# Shaping a nanobody interface against an RNA methyltransferase

The starting design is a nanobody of 125 residues that has no well-defined predicted position on its target, an RNA methyltransferase from Bacteroidota.

Target sequence: MQKLPHNDIVRISPNNLSTTERHPIVLLLDNIRSAHNVGSSLRSADGALIEQVILSGYSPSPDHKSAMKTALGAQDFVPWTQSVDPAQTIRDYKKKGYIIAALEITDSPTQVDELSMSHFPLLLIAGNEVNGVSDEIMNLCDLSIEIPQYGAKQSLNVSVAVGIALFNLVERYRSFAQPNLV

Starting nanobody: QVQLQESGGGLVQPGGSLRLSCAASGLTDNIWAMGWFRQAPGKEREFVAMIKWIGGYTDYADSVKGRFTISRDNGKNTVYLQMDSLKPEDTAVYYCAAAFLYSRDLQGPSTYSSWGQGTQVTVSS

In silico complex, binder last:
Amino acid sequence: MQKLPHNDIVRISPNNLSTTERHPIVLLLDNIRSAHNVGSSLRSADGALIEQVILSGYSPSPDHKSAMKTALGAQDFVPWTQSVDPAQTIRDYKKKGYIIAALEITDSPTQVDELSMSHFPLLLIAGNEVNGVSDEIMNLCDLSIEIPQYGAKQSLNVSVAVGIALFNLVERYRSFAQPNLV
Amino acid sequence: QVQLQESGGGLVQPGGSLRLSCAASGLTDNIWAMGWFRQAPGKEREFVAMIKWIGGYTDYADSVKGRFTISRDNGKNTVYLQMDSLKPEDTAVYYCAAAFLYSRDLQGPSTYSSWGQGTQVTVSS
Repeated sequence: MQKLPHNDIVRISPNNLSTTERHPIVLLLDNIRSAHNVGSSLRSADGALIEQVILSGYSPSPDHKSAMKTALGAQDFVPWTQSVDPAQTIRDYKKKGYIIAALEITDSPTQVDELSMSHFPLLLIAGNEVNGVSDEIMNLCDLSIEIPQYGAKQSLNVSVAVGIALFNLVERYRSFAQPNLV
Repeated sequence: QVQLQESGGGLVQPGGSLRLSCAASGLTDNIWAMGWFRQAPGKEREFVAMIKWIGGYTDYADSVKGRFTISRDNGKNTVYLQMDSLKPEDTAVYYCAAAFLYSRDLQGPSTYSSWGQGTQVTVSS
């Protein structure tokens, strides 16, 4: 087996992204301190072909130089917006029929493989690198998604957790959206 | 995938009320949304109301907004359509429908792949 050269890797043309149907997942990055983590999360959001990324609180802008270093152009391909009031943004998404999920360790976690089609469209919230998702935001969530930890550390870097969660959610969603075989 | 059974239709005077029920059985865990459609004689089936299975999101046809309310009973896998302030133009066969896949076209009948047999609603003096 051989590695594919970068020029042989087939991807959706940037010109076609505006008309491509995206997976029904929105990512809210609330109070992310590191521009590096914002950029890495955007790269994961592009790879997972999600609907949108929302930045709130003191999360750095995706066009910040440090975020662009880790996003590697993904900031130009993934729709993103800023929110001044994340609690109101979450309420607006609830009114649109989104299920609100915190990416957090709680006493009642939901595993991605327990989700059904009715859990989509979904808004996933990732919080501060130190404090996680705030209690105010947690009170607005319908469920929490945990990435199980089996090693010595209690948690992952937030951008790593986002990457794992987004791709697990996409795989779960795609398991339902199979074409009719007849 | 699921079997849908409507009930609660009948004859009612203008300004009256009816409550339709749709009982879902079978593989109900995979439902994304349920809705009500109606078909008057000689007309095409039209959207009335829908509810997402989880989260409680609802949508209504403009012609019934403020008069009809869709709701769900989680424990019984039952969806209700409360119809108030009924008009003669509400006369139709009402069909319950279920969707199993996410769609942005919430009012389109092609989004819904399972259908009930229908229940007649007649509004006349």

All structures and changes in binding described here are computed, and none has been checked by experiment. Each step modifies the best design so far, called the reference, and is compared with it. Numbering runs sequentially along each chain rather than by an antibody scheme. Residues belong to the nanobody unless labelled as the target's.

## The binding loops

It seems that Tyr57→Asn + Leu101→Ile + Tyr102→Pro + Arg104→Leu, placed in the starting design, is unfavorable to predicted binding. The step removes aromatic rings from the CDR2 and CDR3 loops and a positive charge from CDR3. Neither design can be placed reliably, so contacts cannot explain the loss.

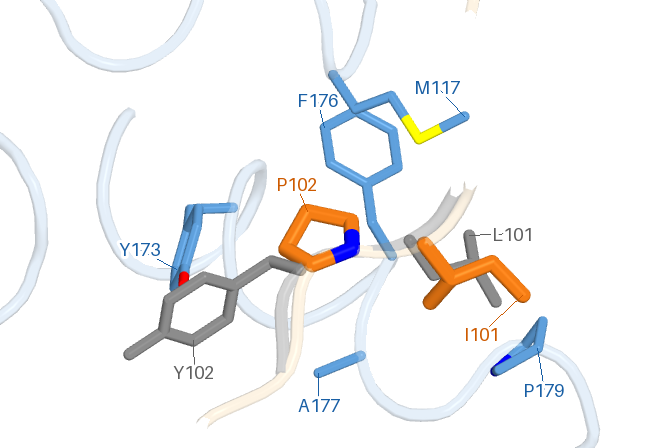
Tyr102→Pro + Leu101→Ile near target Met117, Tyr173 and Phe176, with the old binder laid onto the new pose, old side chains gray, new ones orange and target residues blue. These views use one predicted model apiece and draw its polar contacts as dashes; only those that persist from model to model count as bonds in the text.

After Asp29→Arg + Leu101→Tyr, the predicted affinity is lower. A charge is reversed in CDR1 and a ring is added in CDR3, but the binding position remains uncertain and the two effects cannot be separated.

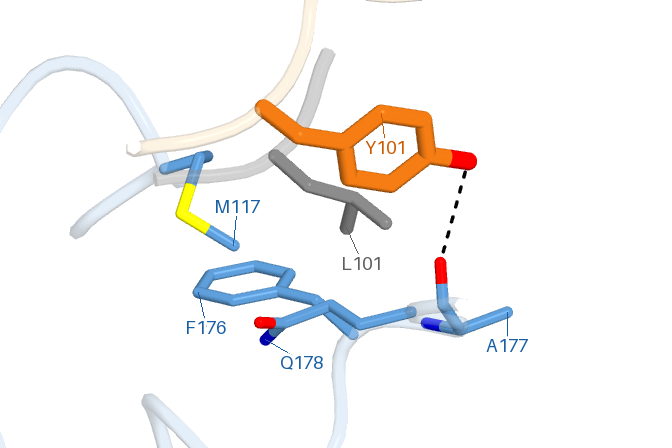
Leu101→Tyr with target Met117, Phe176, Ala177 and Gln178.

Trp32→Thr + Ile54→Gln is predicted to weaken binding. Hydrophobic side chains in CDR1 and CDR2 become polar, which may remove useful packing surface, though there is no dependable pose to confirm this. The starting design remains the reference.

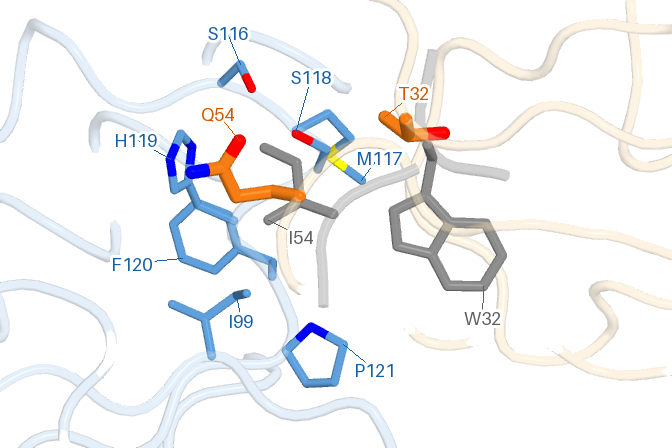
Ile54→Gln + Trp32→Thr with target Ile99 and the target segment from Ser116 to Pro121.

The modelled grip of the Trp53→His + Ile54→Val + Leu101→Tyr + Pro109→Leu variant tightens, and it becomes the reference. A defined pose now emerges. In CDR2, His53 rests against target Ser118, while Val54 fits against target Ile99, Ser118 and His119. In CDR3, Tyr101 lies on target Ala177 and Gln178, and Leu109 makes no lasting contact.

Smaller side chains may let CDR2 approach more closely, but no single substitution can take the credit. Indeed, Leu101→Tyr is also part of the unfavorable pair with Asp29→Arg.

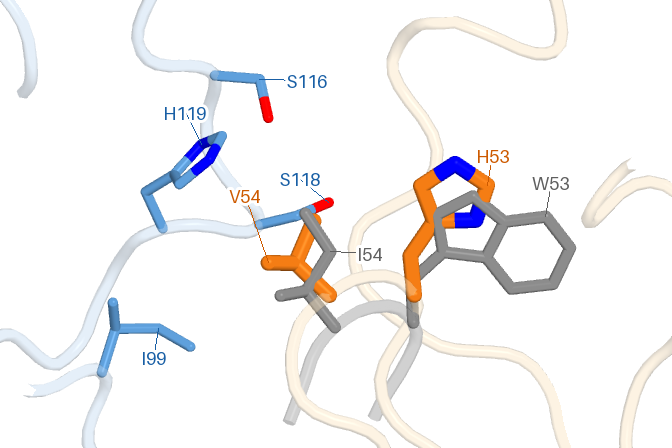
Ile54→Val + Trp53→His with target Ile99, Ser116, Ser118 and His119.

## The aromatic side chains of the interface

Placed in this reference, Trp32→Asp + Phe100→Ile + Tyr101→Asp + Tyr102→His appears highly unfavorable to predicted binding. In the reference, Trp32 packs against target Met117 and Ser118 and hydrogen-bonds to the backbone of target Phe120. Tyr102 lies against target Pro24 and Pro121, and Phe100 grazes target Met117. The variant has no reliable pose, plausibly because short, charged aspartates are poor replacements for broad packing surfaces.

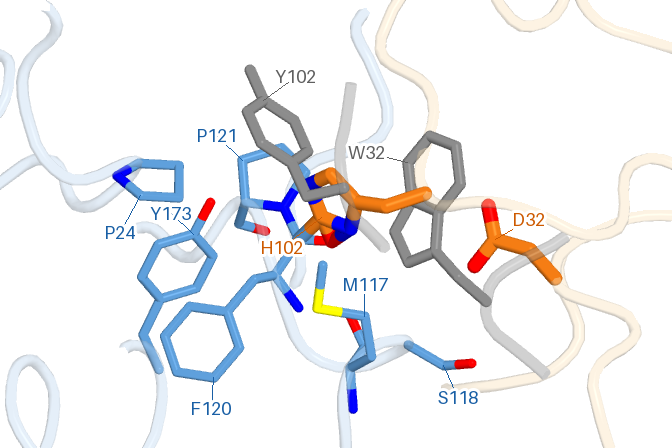
Tyr102→His + Trp32→Asp with target Pro24, Met117, Ser118, Phe120 and Pro121.

After Trp32→Asn + Val54→Phe + Phe100→Val + Tyr101→Phe, the computed affinity is much lower, and the pose is again undefined. No charge is introduced this time. Asparagine offers far less surface than tryptophan to target Met117 and Ser118, and phenylalanine may crowd the space that Val54 occupies beside target Ile99.

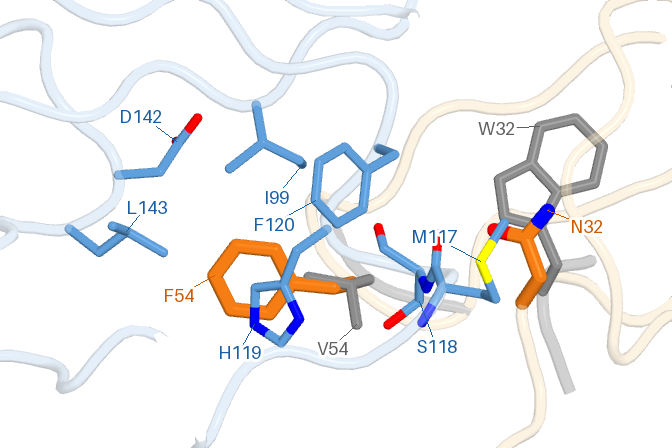
Val54→Phe + Trp32→Asn with target Ile99, Met117, Ser118, His119 and Phe120.

Trp32→Phe + Gly55→Ser + Tyr101→Arg + Tyr102→Phe is predicted to weaken binding greatly. Positions 32 and 102 stay aromatic but lose their polar groups, position 101 trades its ring for a flexible cation, and Gly55, which brushes target Ile99, gains a side chain. The variant cannot be placed with confidence, so the cause is unresolved and the reference stands.

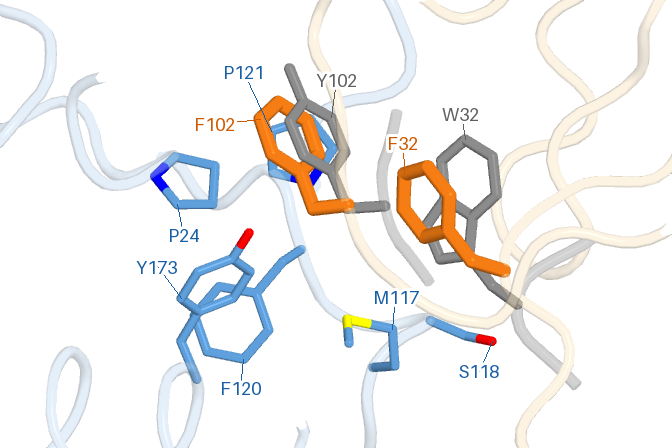
Tyr102→Phe + Trp32→Phe with target Pro24, Met117, Phe120 and Pro121.

The predicted grip of the Tyr57→Phe variant tightens greatly, and the substitution is carried forward. Either ring at this CDR2 position packs against target Lys95, Lys96 and Gly97, and only a hydroxyl is removed. The new contacts appear elsewhere: Trp32 and His53 form backbone hydrogen bonds to target Ser118, and Lys52 packs against the same serine.

One reading is that the ring sits more comfortably without a hydroxyl that needs water or a bonding partner, allowing the neighboring loops to settle. A substitution can thus matter even when its own partners stay the same.

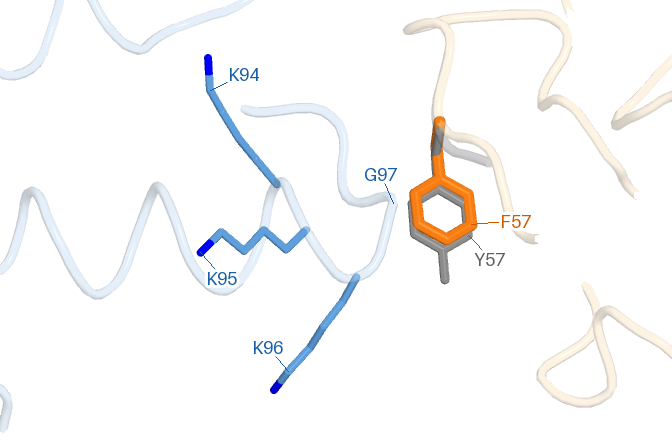
Tyr57→Phe with target Lys94, Lys95, Lys96 and Gly97.

## Around target Met117 and Ser118

It seems that Ile31→Asn + His53→Thr + Phe57→Asn + Tyr102→Trp is strongly unfavorable to modelled binding, leaving no clear pose. In the reference, Ile31 only skims target Ser118, while His53 bonds to it through the backbone. Losing the Phe57 ring beside target Lys95 and Lys96 could be costly, as could fitting a larger ring against target Pro24 and Pro121.

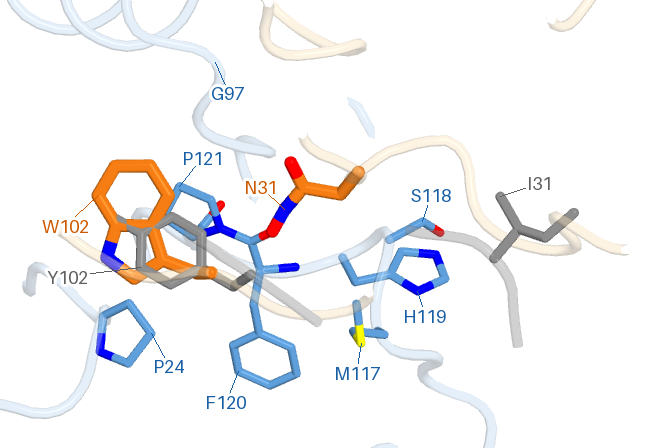
Tyr102→Trp + Ile31→Asn with target Pro24, Ser118, Phe120 and Pro121.

After Trp32→Phe + His53→Trp + Val54→Ile + Tyr101→Leu, the expected affinity is lower. The pose survives, as do the backbone hydrogen bonds from positions 32, 53 and 54 to target Ser118. However, Phe32 lacks the bond to target Phe120, and Ile54 loses valine's packing against target Ile99.

Tyr101 in the reference bonds to the backbone of target Ala177 and covers the target from Ala177 to Pro179, whereas Leu101 merely brushes target Met117 and Phe176. Added packing of Tyr102 against target Phe120 and Tyr173 apparently does not compensate.

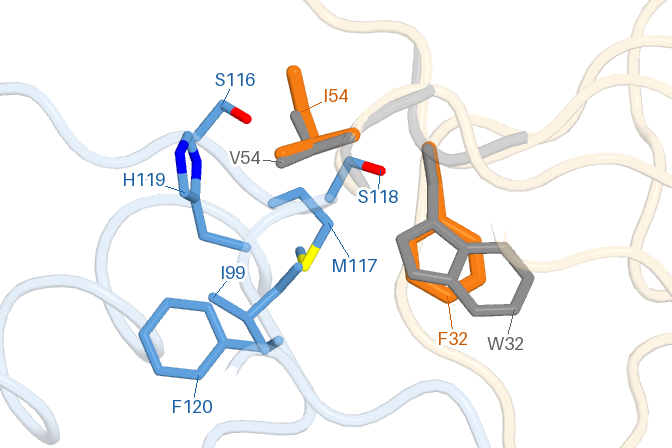
Val54→Ile + Trp32→Phe with target Ile99, Met117, Ser118, His119 and Phe120.

Asn30→Ser + Phe100→Met is predicted to strengthen binding, and both substitutions enter the reference. Position 30 in CDR1 has no persistent target contact before or after, and position 100 in CDR3 touches target Met117 only lightly in either form. The contacts do not explain this gain.

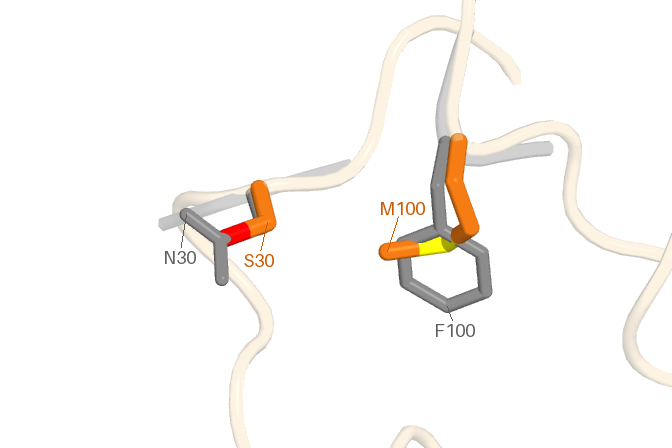
Phe100→Met + Asn30→Ser, with no target residue close enough to be drawn.

The modelled grip of the Trp32→Phe variant loosens, so tryptophan stays. This step isolates a substitution previously seen only in combination. Phenylalanine preserves the packing against target Met117 and Ser118 and the backbone bond to that serine. It has no counterpart to the indole NH, however, and the hydrogen bond to the backbone of target Phe120 disappears.

The effect also reaches CDR3, where Tyr101 loses its bond to target Ala177 while Tyr102 gains packing against target Phe120 and Tyr173. Tryptophan probably suits this site because it combines a broad ring with a hydrogen-bond donor.

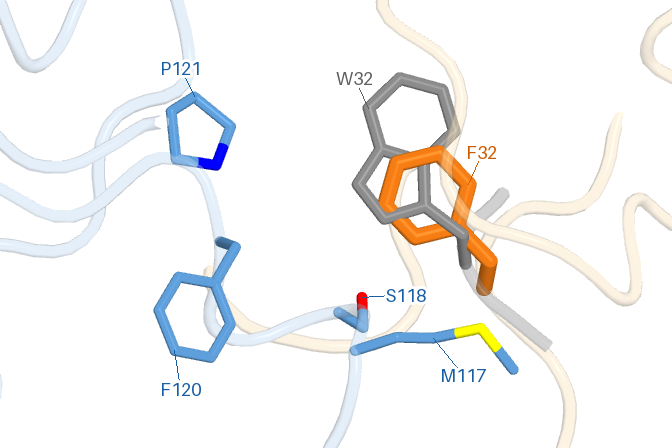
Trp32→Phe with target Met117, Ser118, Phe120 and Pro121.

## CDR3 and its neighboring loops

Placed in the reference, Lys52→Arg + Tyr101→Glu + Tyr102→Phe + Gly108→Asp seems very unfavorable to predicted binding, and the pose becomes uncertain. In the reference, Lys52 hydrogen-bonds to the backbones of target Gly97 and Ser118, an arrangement that arginine's broad, flat tip may not reproduce. Glutamate also puts a charge where Tyr101 packs against target Met117, Ala177, Gln178 and Pro179. Gly108 has no stable contact to lose.

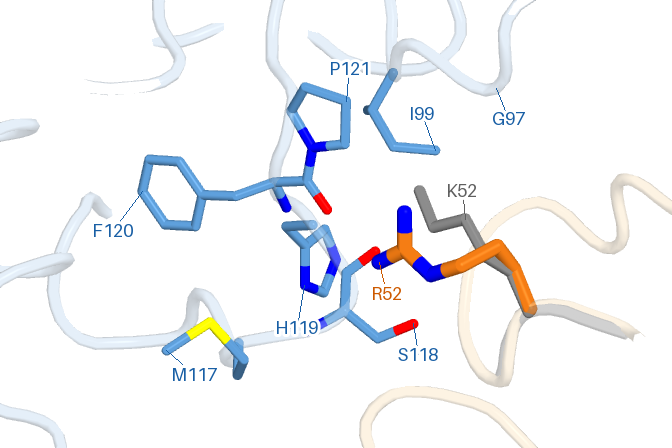
Lys52→Arg near target Gly97, Ile99 and Ser118, with the variant laid onto the earlier design's pose.

After Tyr101→Trp, the computed affinity is about the same, and the reference keeps tyrosine. Tryptophan no longer packs against target Met117, but it still bonds to the backbone of target Ala177 and lies along the target from Ala177 to Pro179. This suggests that the site accepts either large ring with a hydrogen-bond donor.

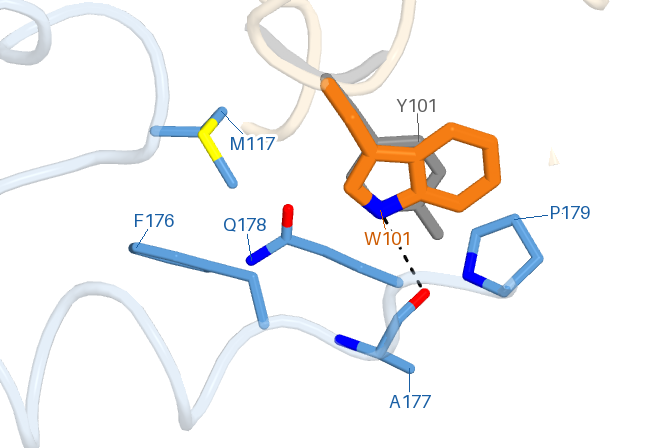
Tyr101→Trp with target Met117, Phe176, Ala177, Gln178 and Pro179.

Trp32→Ser + Arg104→Asp is predicted to weaken binding sharply, with no settled pose. Serine is probably too small to replace tryptophan against target Met117 and Ser118 or to reach target Phe120. Arg104 only grazes target Arg22, and although an aspartate might be expected to suit that positive neighbor, any such benefit fails to rescue the pair.

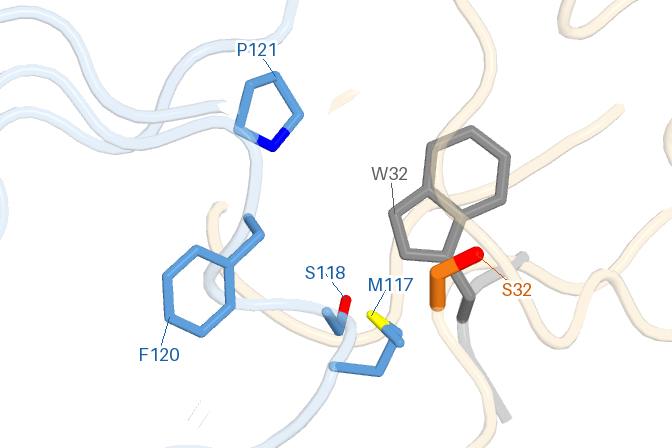
Trp32→Ser with target Met117, Ser118, Phe120 and Pro121.

The predicted grip of the Tyr101→Pro + Tyr102→Phe variant loosens greatly. Here the pose remains defined, and Phe102 packs against target Pro24 and Pro121 as tyrosine does. Pro101 retains only a glancing contact with target Met117, giving up the hydrogen bond and the packing along target Ala177 to Pro179. The contacts point to position 101, where proline may also constrain the loop, although a cost from the missing hydroxyl at 102 cannot be excluded.

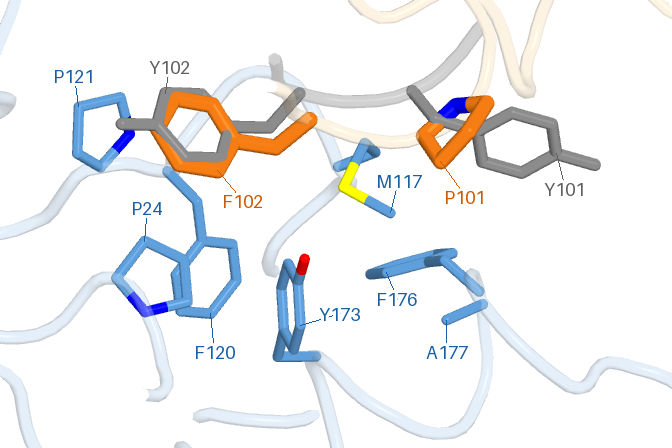
Tyr102→Phe + Tyr101→Pro with target Pro24, Met117, Pro121 and Ala177.

It seems that Asp29→Tyr + Val54→Asn is highly unfavorable to computed binding, and the variant has no dependable placement. Asparagine brings a polar amide to the spot where valine meets target Ile99, Ser118 and His119, and burying it may be costly. Asp29 makes only slight contact with target Ser116, but a bulky tyrosine there could also interfere.

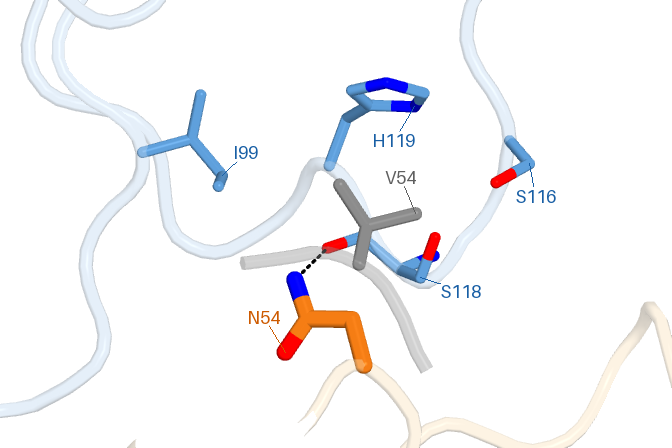
Val54→Asn with target Ile99, Ser116, Ser118 and His119.

After His53→Ser + Gly55→Tyr + Tyr101→Ser + Tyr102→Phe, the predicted affinity is much lower, and the pose is unresolved. Ser53 could in principle keep a backbone bond to target Ser118. More likely liabilities are the bulk added at position 55, close to target Ile99, and the loss of the ring that covers target Ala177 to Pro179. The reference is unchanged.

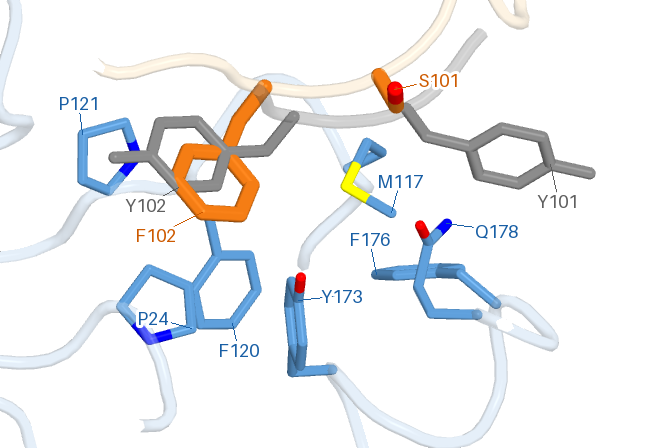
Tyr102→Phe + Tyr101→Ser with target Pro24, Met117, Pro121 and Gln178.

## The whole interface

The best design overall carries Asn30→Ser + Trp53→His + Ile54→Val + Tyr57→Phe + Phe100→Met + Leu101→Tyr + Pro109→Leu. It is predicted to bind far better than the starting design, and its interface is modelled with confidence.

Final nanobody: QVQLQESGGGLVQPGGSLRLSCAASGLTDSIWAMGWFRQAPGKEREFVAMIKHVGGFTDYADSVKGRFTISRDNGKNTVYLQMDSLKPEDTAVYYCAAAMYYSRDLQGLSTYSSWGQGTQVTVSS

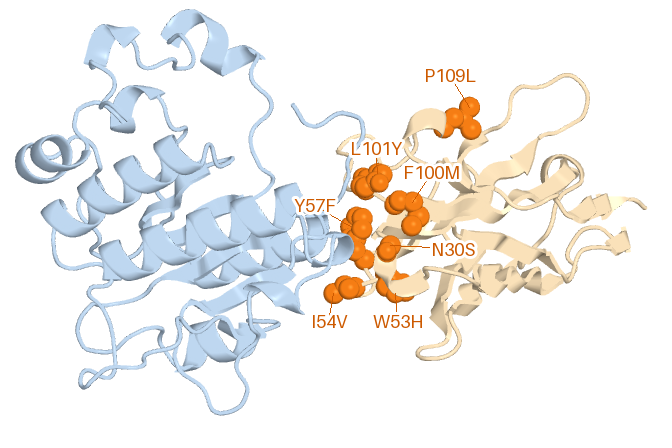
The whole final complex, with the target pale blue, the binder pale orange and the side chains that differ from the start shown as orange spheres.

The predictions favor a binder that holds the target loop from Met117 to Pro121 through packing and hydrogen bonds, with the backbones of positions 32, 53 and 54 converging on target Ser118. At position 32 they prefer tryptophan, whose ring and donor together outperform phenylalanine's ring alone. In CDR2 they favor phenylalanine over tyrosine at 57, against target Lys95 to Gly97. They also support a lysine at 52 that reaches the target backbone, histidine at 53 and a compact, hydrophobic valine at 54, though these preferences rest on combined substitutions.

In CDR3, the predictions favor an aromatic donor at 101, either tyrosine or tryptophan, against target Ala177 to Pro179. Tyr102 supplies a ring for target Pro24 and Pro121, but the need for its hydroxyl is not tested alone. Ser30 and Met100 are favored as a pair despite having little target contact. Judging from the combined steps, the changes to avoid are small or charged residues at 32, nonaromatic residues at 101, a polar or bulky residue at 54, and added bulk at 55.